# Tuning a minibinder against the Auritidibacter UPF0102 protein

The starting design is a 65-residue minibinder that lays its second strand alongside a strand of its target, the UPF0102 protein DCC25_01520 from Auritidibacter. All structures and binding outcomes here are computed predictions, not measurements.

Target sequence: MVVEVQSVRNSQTSQTQRNPKRHRDRRSFGTHGEELATQLLVKRGYTILERQWRSREGEIDIIAVAGGDLVAVEVKTRGGIGFGSAEQALTAYQLRRIQRALLSYRAQHPQLQYTPVRVDLLAITVGTQRQHEARLFQDVML

Starting design: MKIIFIDSDVDEETKEYVTRVIEDMAKDKYAKEGYHEIWLFIDGKNLELLIHRKKDKVIVNAIEE

The two are predicted to dock like this:
């Protein structure tokens, strides 16, 4: 019973919503990539719990459940295909912040308290027309 | 690096393209030994690559959807 807490975006603890989707989301390539990321992850059996979730510990692009794990997915989007930029790196600082934020999320959802956590990286390269490449790196916390 | 295709029902041109993608992926510090997935969306095609990366070779199952 893993996803009962799928509280839609209403985790939009509205007070400080970062979802004035009208403005911020429209301007960011990262936001476009996050929409594509959601589609790709769902196709691979991830159940999306939150998008752009924010806490005092940090911000997480996507929180999901997959394979019995609670997963923070960091989405990195770039232009240009084929040359890839295989160097989409997360720093140790970024990973630590994401991990702490994910643990904070878990602490707020009792149904998830025994669920193992991990951080995944989804690197999306958007090429010219009709070309996309997505590379999923699971469990990158090392 | 040696790239080996298994159970892949795709043509040679696609295998050549996939080979280049895998070679580029192998430069990522996150491309550890183990299993990986790459999704390619090229000109209306959806191609899924199920990859088993080993130390000196990569085994690929390339599936066109």
């Amino acid at each position: 019973m893993v996803v009962e807490v799928q509280s839609v975006r209403n985790s939009q603890t509205s007070q400080t919503q970062r979802n004035p989707k009208r403005h911020r989301d429209r301007r960011s390539f990262g936001t476009h990539g996050e929409e594509l990321a959601t589609q790709l992850l769902v196709k691979r059996g991830y159940t999306i719990l939150e998008r752009q979730w924010r806490s005092r510990e940090g911000e997480i692009d996507i929180i999901a459940v997959a394979g019995g794990d609670l997963v923070a997915v960091e989405v990195k989007t770039r232009g240009g295909i084929g040359f890839g930029s295989a160097e989409q790196a997360l720093t140790a600082y970024q990973l630590r912040r994401i991990q702490r934020a994910l643990l904070s999320y878990r602490a707020q959802h009792p149904q998830l308290q025994y669920t193992p956590v991990r951080v995944d990286l989804l690197a999306i390269t958007v090429g010219t027309q009709r070309q996309h490449e997505a590379r999923l790196f699971q469990d990158v916390m090392l | 690096m040696k790239i080996i295709f298994i159970d892949s029902d795709v043509d040679e041109e696609t295998k050549e393209y996939v080979t280049r993608v895998i070679e580029d992926m192998a430069k990522d510090k996150y491309a550890k030994e183990g299993y990986h997935e790459i999704w390619l969306f090229i000109d209306g095609k959806n191609l899924e690559l199920l990859i088993h990366r080993k130390k000196d070779k990569v085994i690929v199952n390339a599936i066109e959807e």

Binder Glu37, Trp39, Phe41 and Asp43 form backbone hydrogen bonds with target Leu136, Ala134, His132 and Arg130, respectively. Binder Tyr30 nestles among target Ala89, Leu121, Phe137 and Val140. Each step mutates the current lead, the best binder so far.

1. Do T19A, M25F and E37D make this a better binder? Yes, it is predicted to be far better, and becomes the current lead. Binder Met25 only grazed target Arg135, whereas Phe25 rests against target Phe137, a plausibly favorable aromatic pairing. Binder Asp37 keeps the salt bridge to target Arg44 and adds packing against Leu136; position 19 makes no lasting contact either way. The pose shifts, bringing the binder's first strand into new backbone bonds with target Met1 and Val3. No single mutation can take the credit.

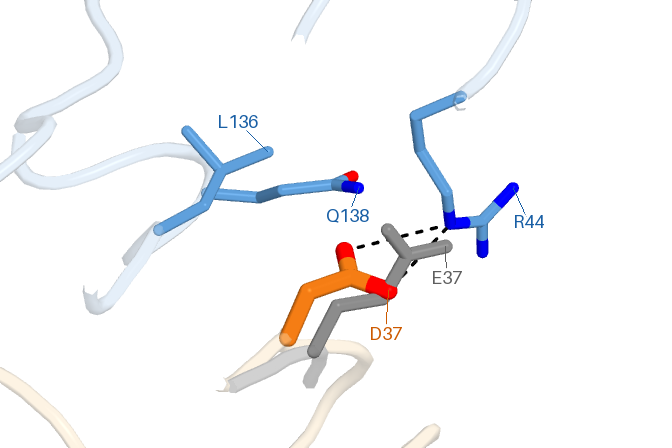
E37D beside target Arg44, Leu136 and Gln138, with the old side chain overlaid in gray, the new one orange and target residues blue. In every panel, a dashed line is a polar contact in that particular model; a bond that most other predictions lack is treated as absent in the text.

2. Would you expect H36N, F41L and D56F to destabilise the complex? Yes, severe destabilisation is predicted, with no reliable pose. Binder His36 lay against target Phe137, and binder Phe41 against target Leu40 and His132, while binder Asp56 was peripheral. Losing the two rings may strip away useful packing.

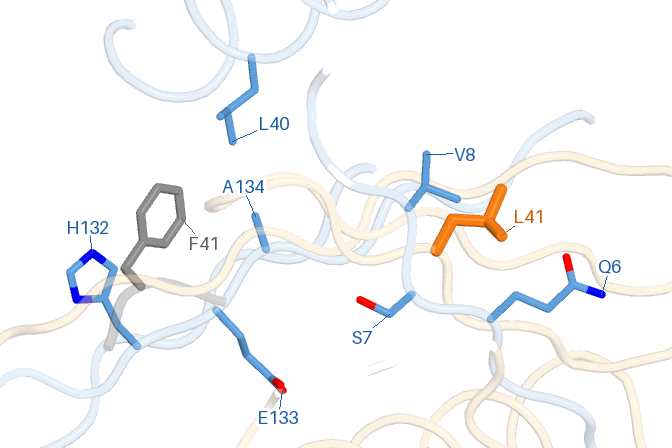
F41L, overlaid on the earlier pose, near target Leu40, His132 and Ala134.

3. If the variant with K2M and E48Y were built, would it beat the current lead? Probably not; it is expected to fall far short. Binder Lys2 bonded to target Met1 and Val3 through its backbone, and binder Glu48 only brushed target Arg44. The variant cannot be placed with confidence, which these contacts do not readily explain.

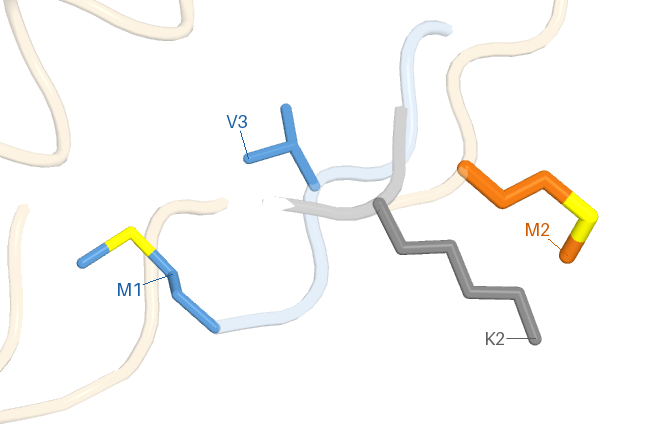
K2M, overlaid on the earlier pose, beside target Met1 and Val3.

4. Could Y35W and E65D cost the binder some grip? Yes, the modelled grip loosens. Binder position 35 loses a faint contact with target Gln138, while binder Asp65 preserves the salt bridge to target Lys43. The binder's first strand also changes partners along the target's N-terminus, which may matter more than either local change.

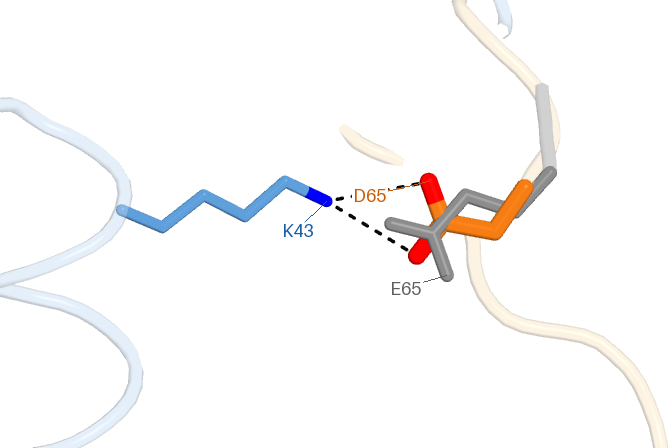
E65D beside target Lys43.

5. What do I4T and F41M do to binding? They greatly weaken it in the prediction. Both binder positions keep their backbone bonds, but Met41 packs only against target His132, where phenylalanine also reached Leu40. A broad ring may span that patch better than a flexible chain, though I4T could share the blame.

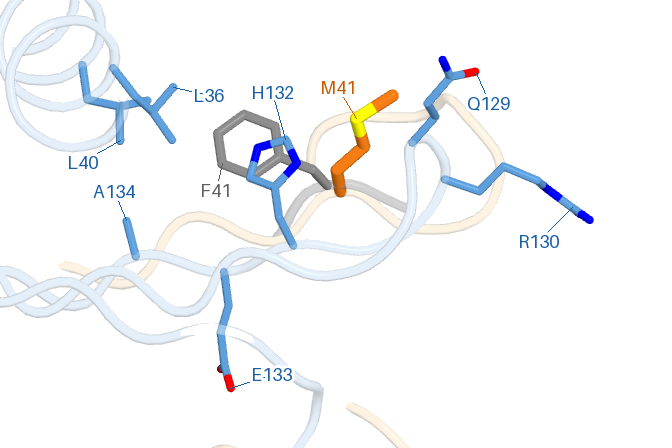
F41M among target Leu36, Leu40 and His132.

6. Do I6V and D37P improve the binder? No, it is predicted to be far worse. The smaller binder Val6 no longer reaches target Gln6. Binder Pro37 retains a backbone bond to target Leu136 but, being uncharged, forfeits the salt bridge to Arg44. The bridge from binder Asp24 to target Arg135 also disappears, so lost charge pairing may contribute.

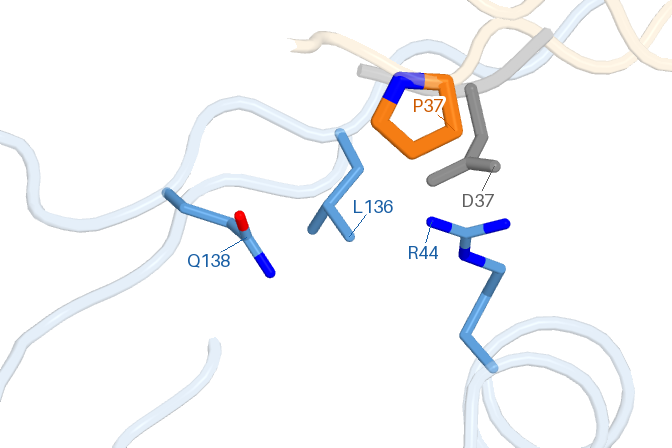
D37P beside target Arg44, Leu136 and Gln138.

7. Would you expect M1F and A31G to destabilise the complex? Yes, the computed complex is much less stable. Binder Met1 touched target Met1 and Val3; phenylalanine keeps only the former. Binder position 31 skims target Phe137 either way. Binder Lys2 and Ile4 lose backbone bonds to the target's N-terminus, suggesting that the strand pairing frays.

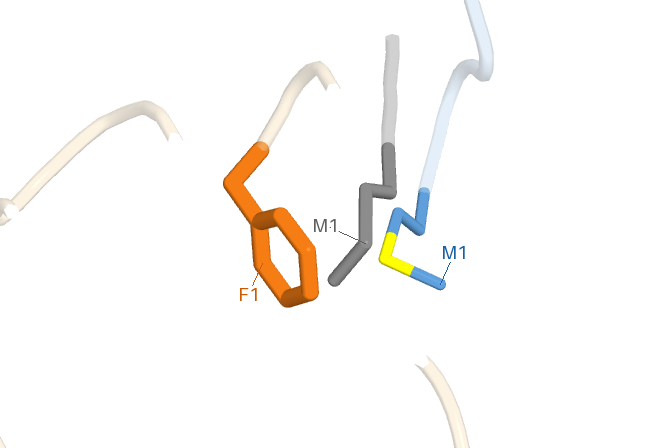
M1F beside target Met1, with the old binder overlaid on the new pose.

8. Assuming the variant with W39E and N61S were built, would it outdo the current lead? Probably not; it is predicted to trail badly, without a dependable pose. Binder Trp39 covered target Leu40, Arg44, Ala134 and Leu136, and binder Asn61 touched target Val8. A charged glutamate probably suits the tryptophan's largely hydrophobic site poorly, despite the arginine there.

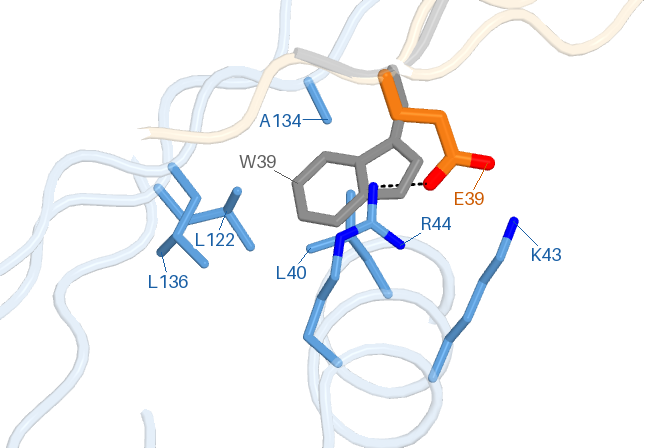
W39E among target Leu40, Arg44, Ala134 and Leu136.

9. Could K29Y, N61R and I63T loosen the binder's hold? Yes, the predicted hold loosens sharply, leaving the pose uncertain. Binder Lys29 only grazed target Ala89 and Leu90; binder Asn61 and, faintly, Ile63 met target Val8. The bulkier tyrosine and arginine might crowd the interface, but these contacts offer no firm explanation.

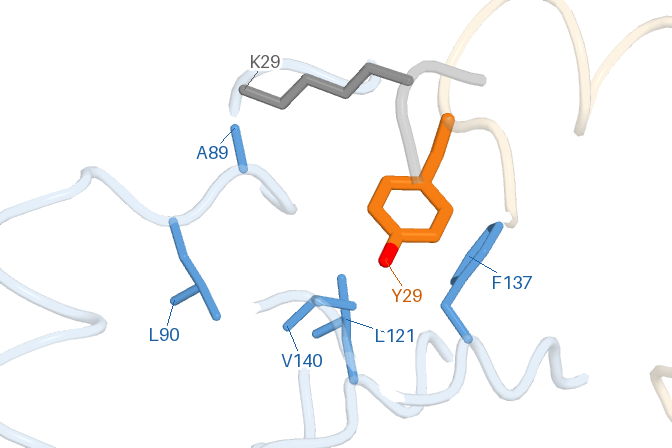
K29Y, overlaid on the earlier pose, near target Ala89, Leu90 and Phe137.

10. What do M1I, I6E and F25L do to binding? They weaken predicted binding greatly, and no convincing pose emerges. Binder Met1 and Ile6 packed along the target's N-terminal stretch, and binder Phe25 against target Phe137. Glutamate might repel target Glu4, and leucine gives up the aromatic pairing.

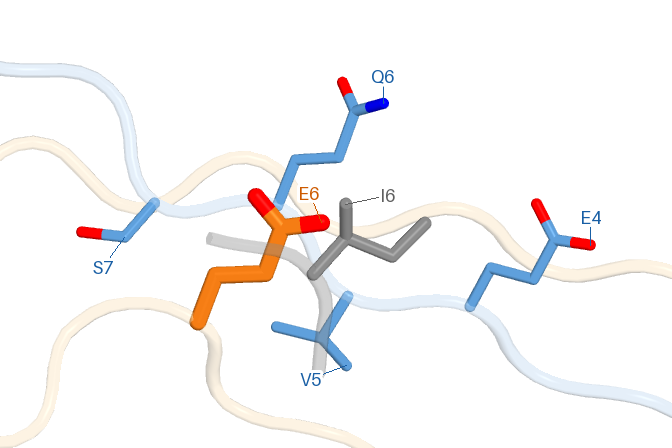
I6E beside target Glu4, Val5, Gln6 and Ser7.

11. Do F25Y and H36L make a better binder? No, the prediction is for a far worse one, with no trustworthy placement. Both original binder rings leaned on target Phe137, and the histidine also hydrogen-bonded to the backbone of target Gln138. Leucine's side chain cannot make that bond, and tyrosine's hydroxyl may be hard to accommodate.

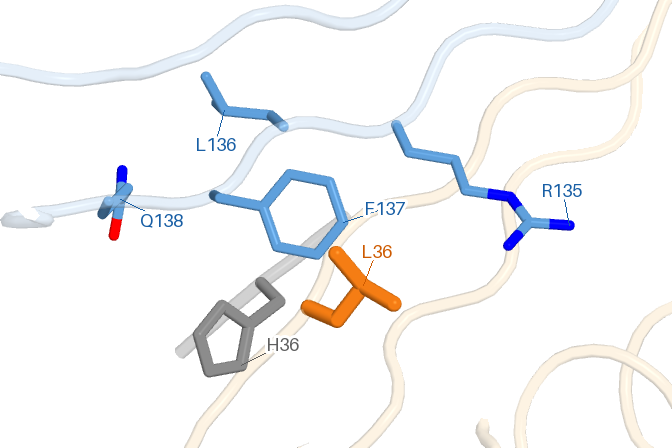
H36L beside target Arg135, Leu136, Phe137 and Gln138.

12. Would you expect I3K, Y30V and K32V to destabilise the complex? Yes, predicted stability drops steeply, and the pose is unresolved. Binder Ile3 lay against target Val3, a hydrophobic partner unlikely to favor lysine. Binder Tyr30 filled its hydrophobic niche and bonded to the backbone of target Leu90, while binder Lys32 reached the backbone of target Asp139 and Met141. Valine lacks their reach and their polar tips.

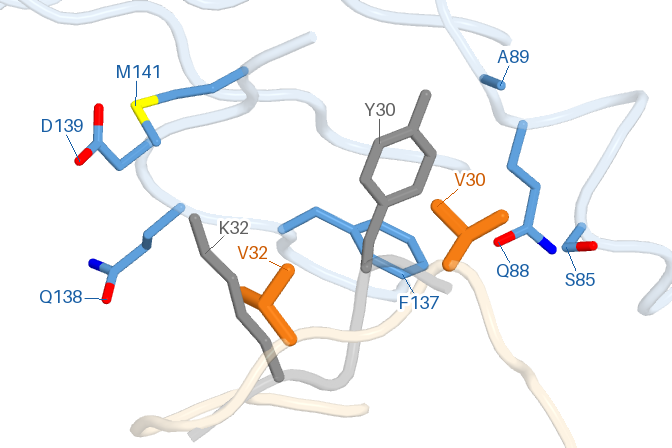
Y30V and K32V near target Ala89, Phe137, Asp139 and Met141.

13. If built, would the variant with F5I, I38V and V58A beat the current lead? Probably not; it is expected to lag far behind, with no clear pose. Binder Phe5, Ile38 and Val58 packed against target Val5, Arg135 and Val3, respectively. Each replacement is smaller, so together they may leave gaps.

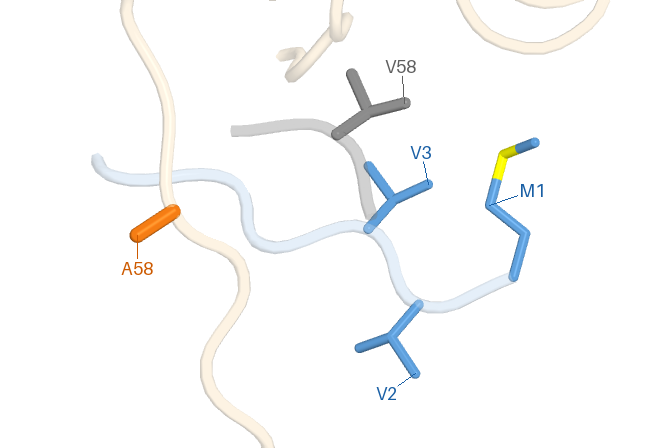
V58A, overlaid on the earlier pose, beside target Met1, Val2 and Val3.

14. Could K2R and I42Y cost the binder some grip? No, the predicted grip tightens, and this variant becomes the current lead. Binder position 2 trades backbone bonds with target Met1 and Val3 for a salt bridge to Glu4. Binder Ile42 hardly met target Arg130, whereas the larger tyrosine lies against target Gln131. The pose also shifts, so binder Met1 and Ile3 now pair with target Glu4. Either mutation, or the realignment, could account for the gain.

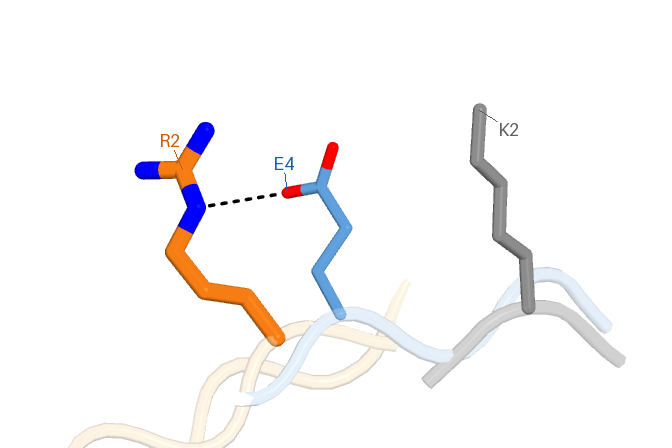
K2R beside target Glu4, with the old binder overlaid on the new pose.

15. What do E23Q, N61K and E64L do to binding? Computed binding becomes far weaker, and the pose unreliable. Binder Glu23 just brushed target Val3, and binder Asn61 and Glu64 had no persistent partners, so direct contacts do not explain the loss.

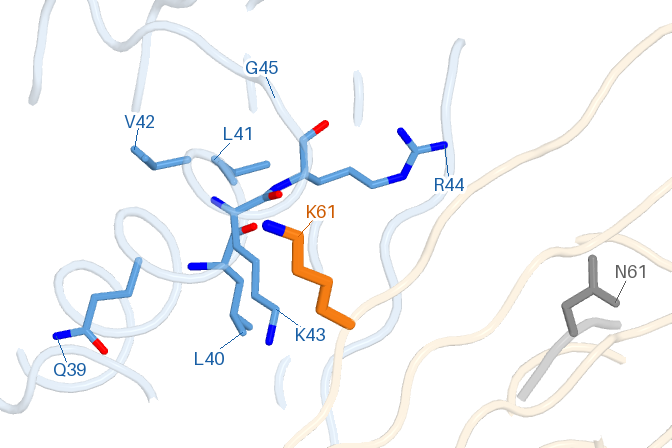
N61K, overlaid on the earlier pose, near target Leu40, Lys43 and Arg44.

16. Do I6V, R20L and K29P make this a better binder? No, it is predicted to be worse. Binder position 6 swaps faint contacts with target Val8 and Asn10 for packing against Val2, while binder Leu20 and Pro29 only skim the target. Binder Met1 and Ile4 lose their packing against target Met1 and Gln6, respectively, which may outweigh that addition.

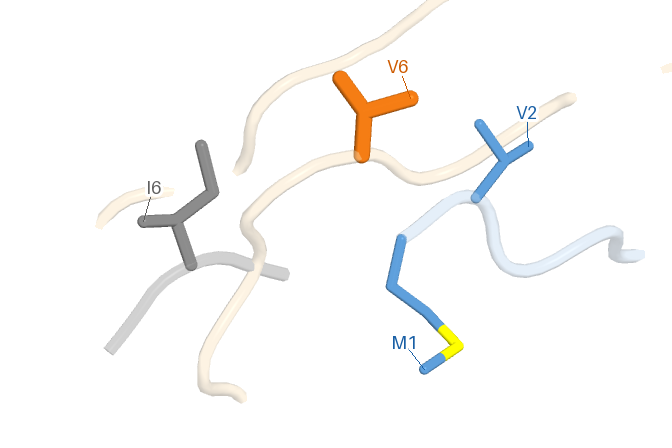
I6V beside target Met1 and Val2, with the old binder overlaid on the new pose.

17. Would you expect A26V and K32R to destabilise the complex? Yes, the modelled complex is far less stable. Binder Ala26 sat against target Met1, a contact valine loses. Binder Arg32 still bonds to the backbone of target Asp139 but exchanges Met141 for Leu142. Despite new contacts elsewhere, binder Met1 loses much of its contact with the target's N-terminus, a possible cause.

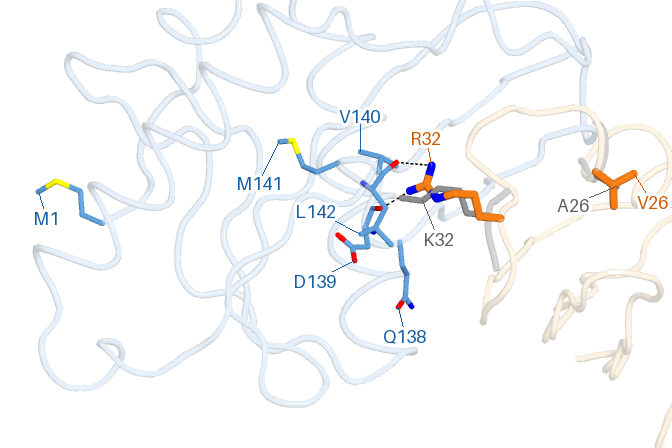
K32R and A26V near target Met1, Asp139, Met141 and Leu142.

The best design overall comes from step 14. It carries K2R, T19A, M25F, E37D and I42Y, and is predicted with a confident pose to bind far better than the start.

Final design: MRIIFIDSDVDEETKEYVARVIEDFAKDKYAKEGYHDIWLFYDGKNLELLIHRKKDKVIVNAIEE

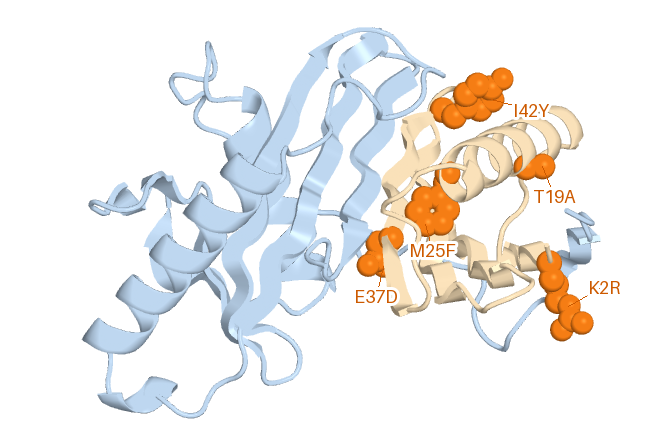
The final complex, with the target pale blue, the binder pale orange and side chains that differ from the start as orange spheres.

The predictions favor a binder that pairs with two target strands: its first strand follows target Val2 to Val8, and its second follows target Arg130 to Leu136. Because mutations always come in groups, individual side-chain preferences remain inferences.

On the binder, the favored packing comes from rings: Trp39 over target Leu40 and Leu136, Phe41 against target His132, Tyr42 against target Gln131, and Phe25, Tyr30 and His36 around target Phe137. Binder acids at 24, 37, 43 and 65 complement target Arg135, Arg44, Arg130 and Lys43, respectively. Binder Arg2 meets target Glu4, and binder Lys32 bonds to the target's C-terminal backbone. The predictions argue against removing those rings, shrinking packed hydrophobic side chains or replacing them with charges, and neutralising binder Asp37.